A tyrosine on a strand near the target's N-terminus is the landmark of this site, with lysines close by in the sequence and a leucine-rich C-terminal tail alongside. The target is an AbrB/MazE/SpoVT family DNA-binding domain-containing protein from Bacillaceae, and the binder is a 93-residue minibinder.

Target: MIFYKKISKTGQINLPKEICTELNLIDGEYLFIYKHQNSIVIEKQHENVTFNQCIFRNGKVSIPVELRKLTDITQNTLLEVQNKKSNEKIIITPVKDKLLS

Starting binder: GYRQILRVAQRIRAAFLEVVRRNPEIDKDLAEDIDFVFRFLEEAARRGASYDDIKALVKSIIGIMEEAEDQRKYFIGVIRRLRDLLRLIDSLQ

Computed backbone of the complex, before any changes:
Amino acid sequence: MIFYKKISKTGQINLPKEICTELNLIDGEYLFIYKHQNSIVIEKQHENVTFNQCIFRNGKVSIPVELRKLTDITQNTLLEVQNKKSNEKIIITPVKDKLLS
Amino acid sequence: GYRQILRVAQRIRAAFLEVVRRNPEIDKDLAEDIDFVFRFLEEAARRGASYDDIKALVKSIIGIMEEAEDQRKYFIGVIRRLRDLLRLIDSLQ
């Protein structure tokens, strides 16, 4: 399932409630967050435990400035948010050509 | 087809903006998040994006409104009209 969201001026994004429920995200837990190609990936587990983490709180996560710079995400960027159930990952992709093709 | 979707989306957005104007207690960041997706919905309709992509945008607006907890009550009428838009799009497929 796919959802569209906007990042806040402080770098926070509200994760869709349906995705949070399906991945059984718990308020206050730390999630791994990293860049993969042109997307940001958020997941509960990762084999490299030295990867950056973000806190999931009140339905939100903060996307680190470094990742926002690498993906060119600003307050004017529409973000596509989806879960991959097979891998239990949340994929956040800046919308560019997908809605225009 | 797309011209009808755009016209309906524009009318619903106008109704949404009137709700925001009449109810200044609505969280401004919430209203901006909603209006941001409305603008992309209109652009998607203008450019002829797939009906599935347009429906996903409409559903996302509904989702933001329904997840708004205490403020959801202001958007009940707008949500109904957005669901009507989903039915319109379904009828065009």

All the structures and binding outcomes here come from computation, and none is measured.

The binder starts out using two helices. Helix 3 lays A56, L57 and S60 against that tyrosine, the target's Y4, and reaches target K5 and K17 with E67. Helix 2 pairs D33 with target K6 and rests F36 and F40 on target L78, while binder R47 and D53 meet the tail. Each variant is built on and compared with the reference, meaning the best design so far. Substitutions always refer to the binder.

For the A49V variant, we'd expect binding on par with the reference. A49, in the loop between helices 2 and 3, only grazes the target's L99. Valine is large enough to pack against that leucine, but the extra hydrophobic contact brings no evident benefit.

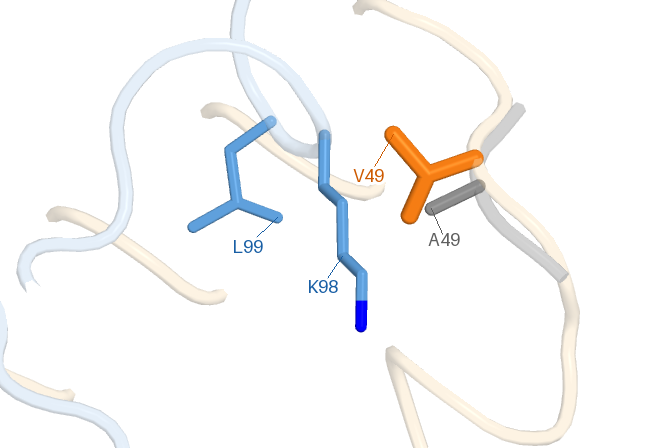
A49V beside target K98 and L99, with the old side chain in gray, the new one in orange and the target's residues in blue. Dashes in these pictures mark polar contacts in a single prediction; some don't hold up in repeat predictions, and the text doesn't count them.

With D53N included, the binder should track the reference closely in predicted binding. D53 on helix 3 leans on the target's L99. Asparagine keeps that contact and, unlike aspartate, can donate a hydrogen bond, which it makes to the L99 backbone. Elsewhere, binder A49 picks up target L100, while binder D33 loses its salt bridge to K6. The gains and the loss may cancel.

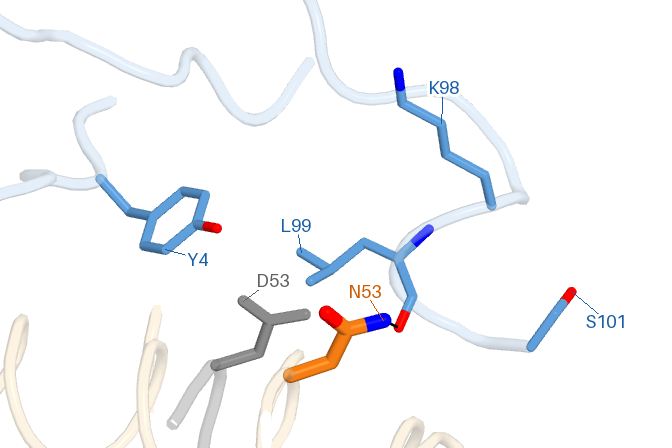
D53N with target Y4, K98, L99 and S101.

The S60G variant shows poorer predicted binding. S60 on helix 3 both packs against the target's Y4 and hydrogen-bonds to its backbone. With glycine the binder can't be placed reliably, so there are no new contacts to read. Losing the hydroxyl is a plausible cause, and glycine may also loosen the helix.

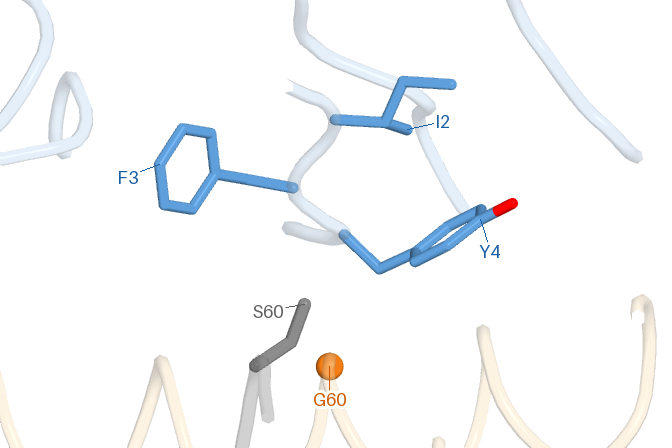
S60G next to target I2, F3 and Y4.

Next is R47K, which is modelled to bind as strongly as the reference. R47 on helix 2 rests against the target's L100. Lysine keeps the positive charge and the packing, and adds a hydrogen bond to the L100 backbone that makes no apparent difference.

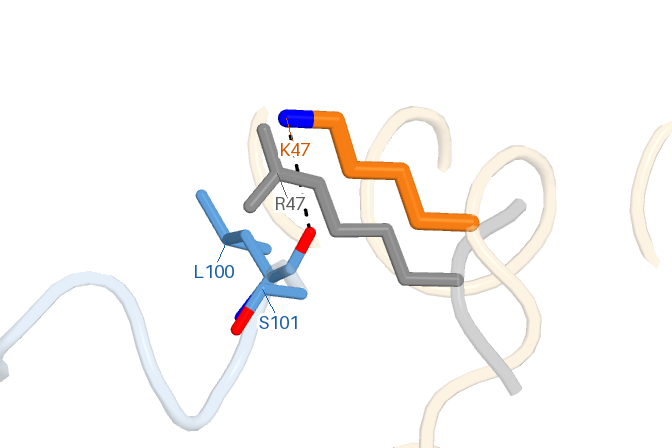
R47K with target L100 and S101.

For V37A, we'd expect binding to be far weaker than the reference's. V37 on helix 2 only brushes the target's Y4, yet the alanine variant has no trustworthy placement on the target. So light a contact doesn't explain so large a drop. Perhaps the valine supports the packing of the binder's own helices.

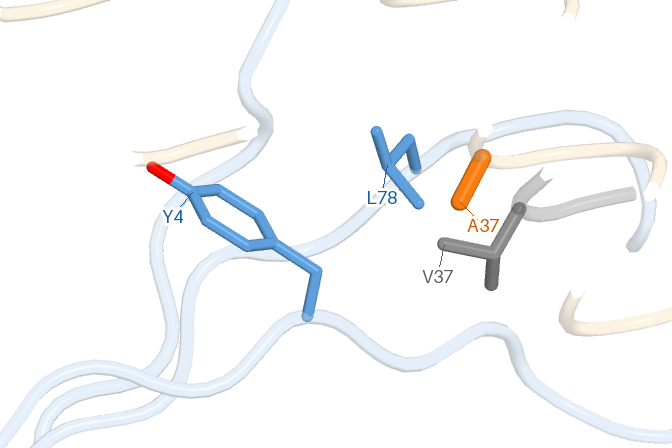
V37A near target Y4 and L78.

With D53G in place, predicted binding stays close to the reference's. Glycine gives up the aspartate's contact with target L99 and makes no lasting one of its own. Since asparagine is also neutral in effect, this side chain seems to contribute little.

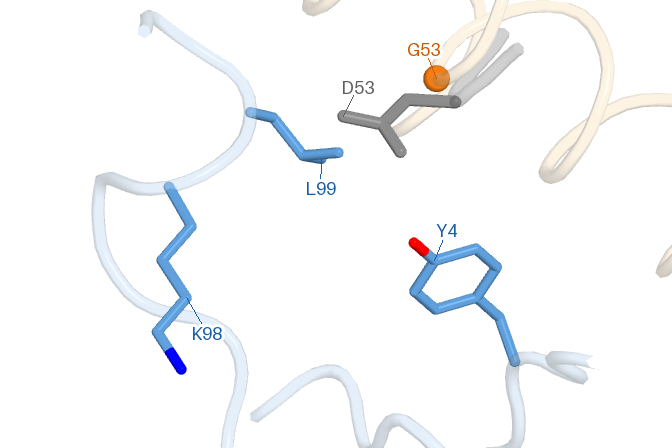
D53G with target Y4, K98 and L99.

The E32Q variant shows essentially unchanged binding in the prediction. E32 on helix 2 is at the very edge of contact with the target's K6, and glutamine has no persistent contact at all. An acid near a lysine can look useful, but this one is probably too peripheral for its charge to matter.

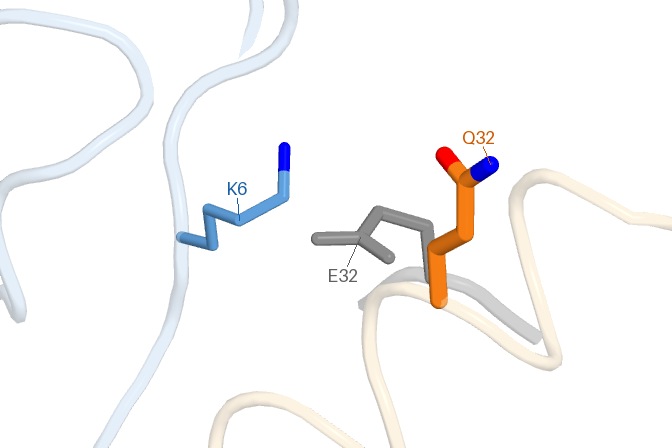
E32Q near target K6.

E67K gives a binder predicted to bind more weakly than the reference. E67 on helix 3 forms a salt bridge with the target's K5, hydrogen-bonds to the K17 backbone and packs against K17. The lysine variant yields no dependable bound structure. A likely reason is that it puts a positive charge beside the target's lysines and cannot accept a hydrogen bond as the carboxylate does.

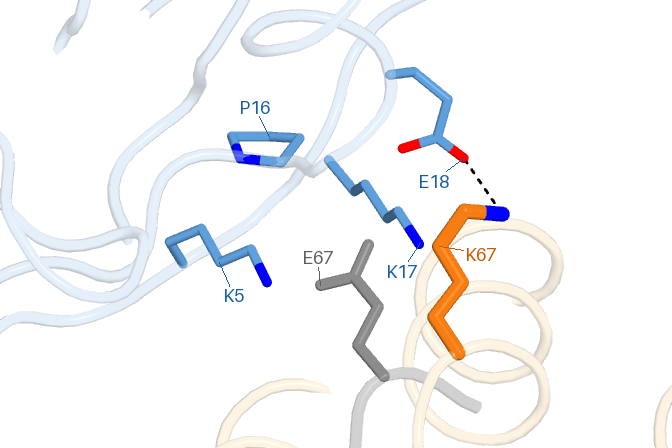
E67K among target K5, P16, K17 and E18.

For the E67P variant, we'd expect weaker binding than the reference's. Proline removes the carboxylate that engages target K5 and K17, and the binding mode becomes uncertain. Proline also lacks the backbone NH used in helical hydrogen bonding, so distortion of helix 3 could add to the cost.

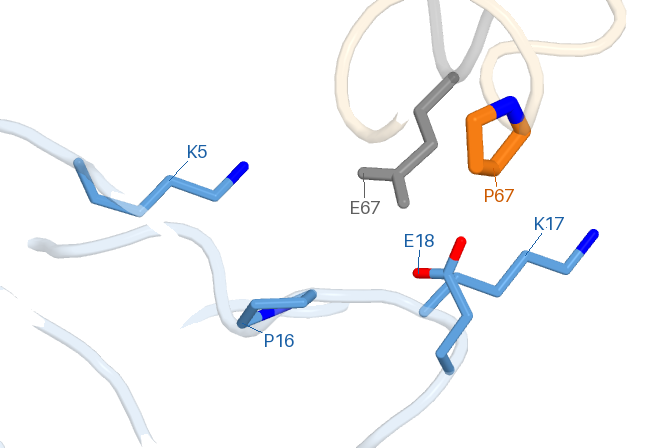
E67P with target K5, P16, K17 and E18.

A binder carrying R47S is predicted to keep pace with the reference. Serine is too short to maintain the arginine's contact with target L100. Taken with R47K, this suggests that neither length nor positive charge is needed here in the starting design.

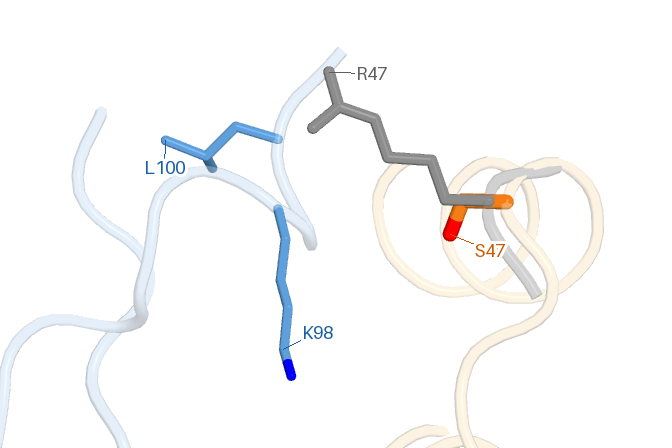
R47S near target K98 and L100.

The E67A variant shows poorer computed binding. The side chain that reaches target K5 and K17 is cut to a methyl group, and the model finds no convincing placement. Alanine suits a helix and adds no repulsive charge, so the simplest reading of this, E67K and E67P is that the acidic group itself matters.

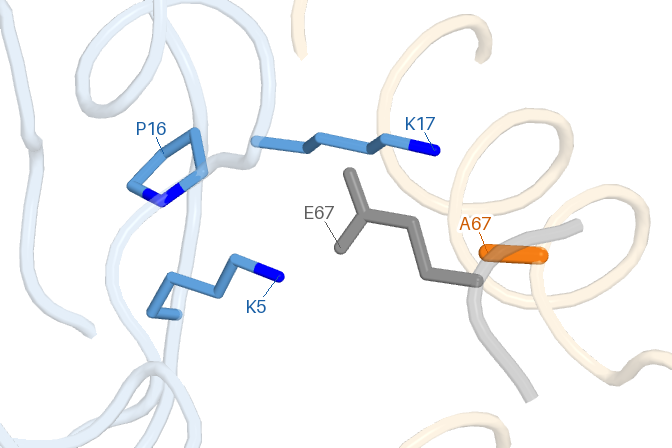
E67A with target K5, P16 and K17.

With A49S, modelled binding is about as strong as the reference's. The alanine's glancing touch on target L99 goes away with serine. This loop position appears indifferent to a slightly larger or more polar side chain.

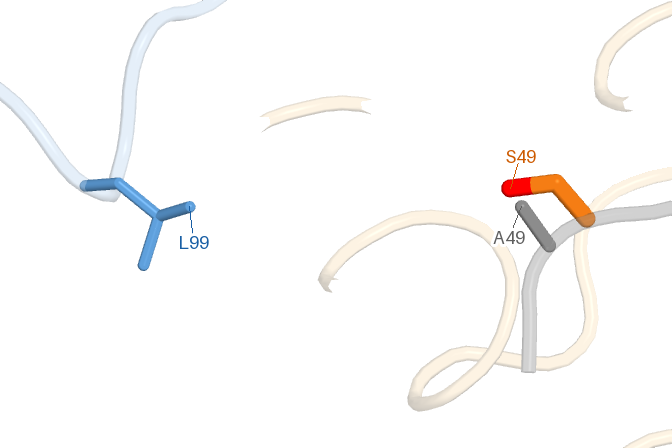
A49S beside target L99.

For D29S, we'd expect binding to match the reference's. Neither the aspartate nor the serine at this helix 2 position holds a contact with the target, so the substitution removes a charge without removing an interaction. The starting design is still the reference.

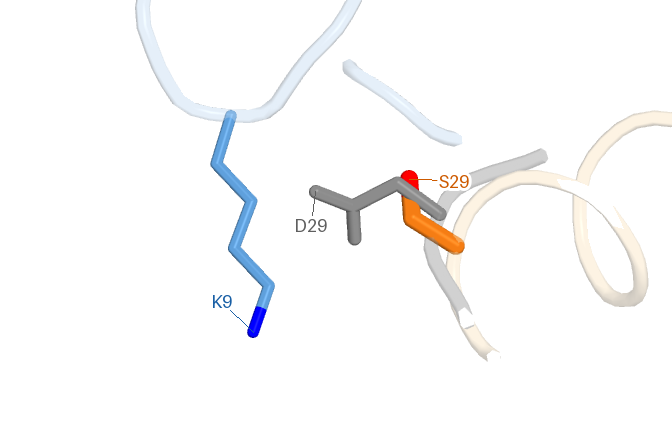
D29S and target K9.

With F40H included, the binder is predicted to outbind the reference. F40 on helix 2 packs against the target's L78, and histidine does the same, so the contacts don't account for the gain. A smaller ring that can form hydrogen bonds may suit a partly polar setting better. F40H is carried forward into the new reference.

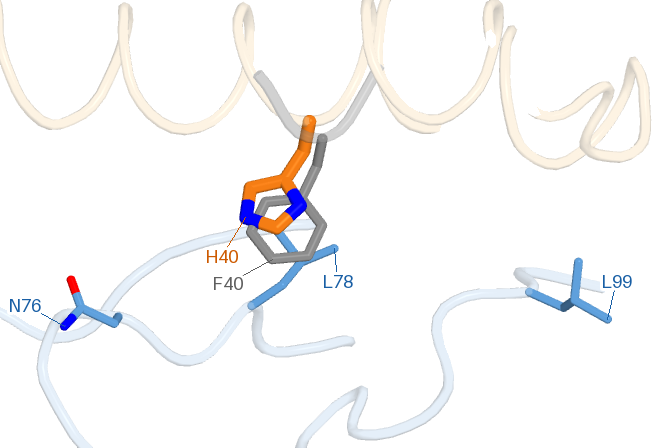
F40H with target N76, L78 and L99.

The E67D variant shows better predicted binding. In the current reference, E67 packs on the target's K17 and hydrogen-bonds to its backbone, without the earlier K5 salt bridge. Aspartate keeps both contacts and adds a hydrogen bond to K17 from its own backbone. Binder E69 also gains a salt bridge with K17, while binder D33 loses the one with K6. Unlike lysine, proline and alanine, aspartate retains the carboxylate, and its shorter reach may draw this part of the binder closer to K17. E67D joins F40H in the reference.

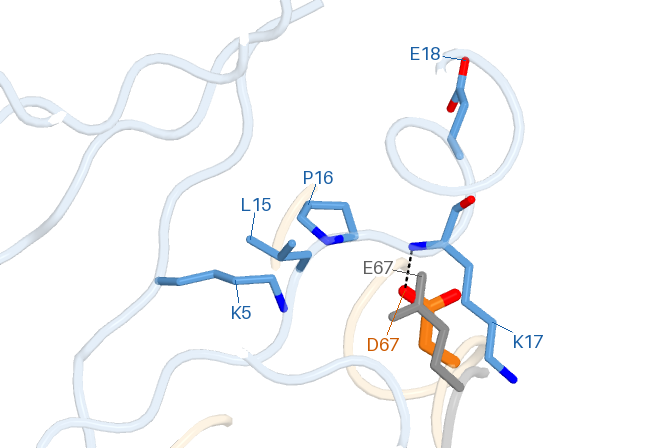
E67D among target K5, L15, P16, K17 and E18.

G63S produces a binder computed to bind more strongly than the reference. G63 on helix 3 has no stable contact with the target, whereas serine packs against the target's F3. It may fill a small gap beside the ring, and replacing a glycine could steady the helix too. The reference now includes G63S.

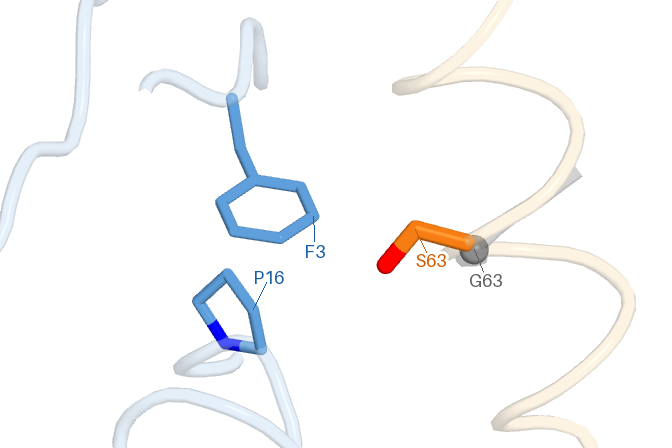
G63S next to target F3 and P16.

For the E43K variant, we'd expect far stronger binding than the reference's. E43 on helix 2 lies against the target's L100, and lysine packs on S101, the last residue shown, instead. Binder R47 gains a hydrogen bond to the backbone of target K98. On the other side of the ledger, binder D53 comes close to the like-charged target D97, and binder D67 loses the bond from its own backbone to K17. The charge reversal may let the tail settle more favorably, though no new salt bridge appears and the contacts hardly explain the size of the gain. E43K is kept.

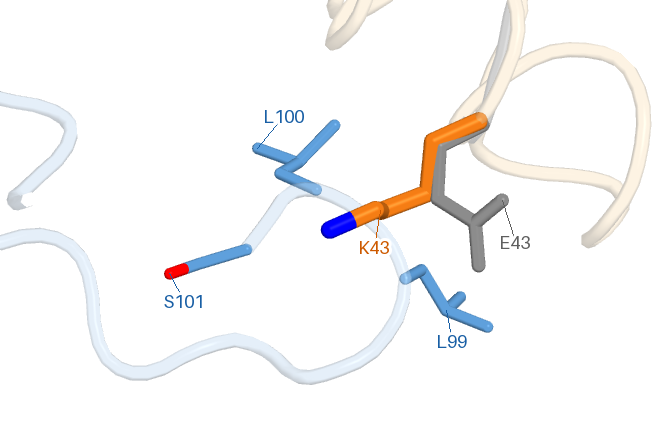
E43K with target L99, L100 and S101.

With F36L included, the binder is predicted to underperform the reference. F36 on helix 2 spans the target's K6, N76, T77 and L78. The leucine variant binds in a different orientation, with L36 against target K98 and L100. The broad, flat ring probably holds helix 2 on its patch in a way that a branched aliphatic side chain cannot, and the reference keeps F36.

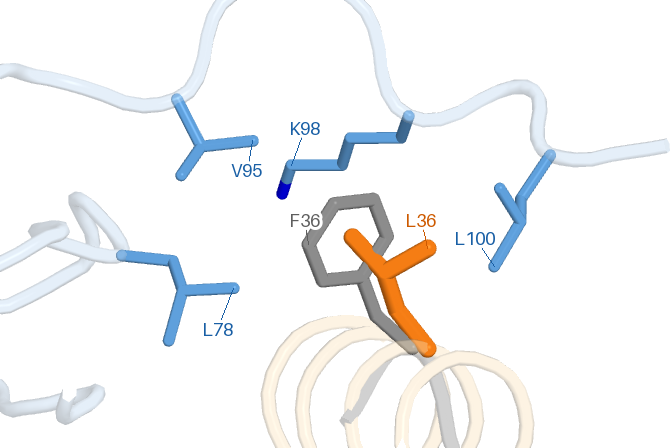
F36L with target L78, V95, K98 and L100, with the old binder superimposed on the new pose.

The best design overall is F40H/E43K/G63S/E67D, predicted to bind far better than the starting binder and with a confidently modelled interface.

Final binder: GYRQILRVAQRIRAAFLEVVRRNPEIDKDLAEDIDFVFRHLEKAARRGASYDDIKALVKSIISIMEDAEDQRKYFIGVIRRLRDLLRLIDSLQ

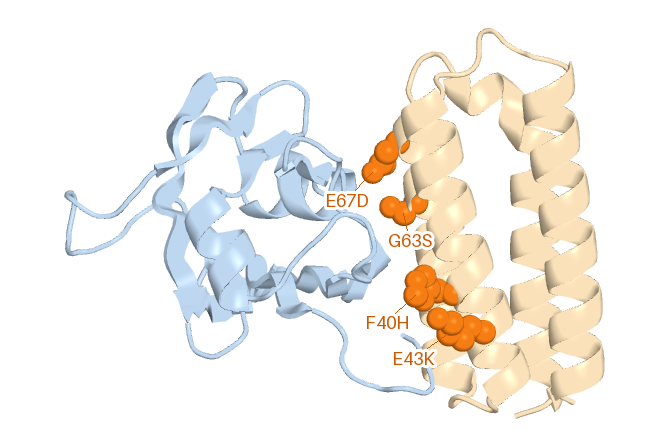
The whole final complex, with the target in pale blue, the binder in pale orange and the side chains that differ from the start as orange spheres.

On helix 3, the predictions favor small polar side chains along the target's N-terminal strand: S60 to hydrogen-bond to the Y4 backbone and S63 to sit against F3. Binder A56 and L57 also pack on Y4, though neither is varied here. Position 67 wants an acid facing the target's K17, preferably aspartate.

On helix 2, they favor the aromatic F36 across target K6, N76, T77 and L78, with valine retained at 37. Histidine is preferred to phenylalanine at 40, where in the final complex it packs on target L78 and hydrogen-bonds to the L100 backbone. Lysine is strongly preferred to glutamate at 43, beside the target's tail. Binder positions 29, 32, 47, 49 and 53 look tolerant, although that evidence comes from the starting design, before the tail contacts shift.

The substitutions that the predictions argue against are glycine at 60, leucine at 36, lysine, proline or alanine at 67, and above all alanine at 37, however slight the valine's contact with the target looks.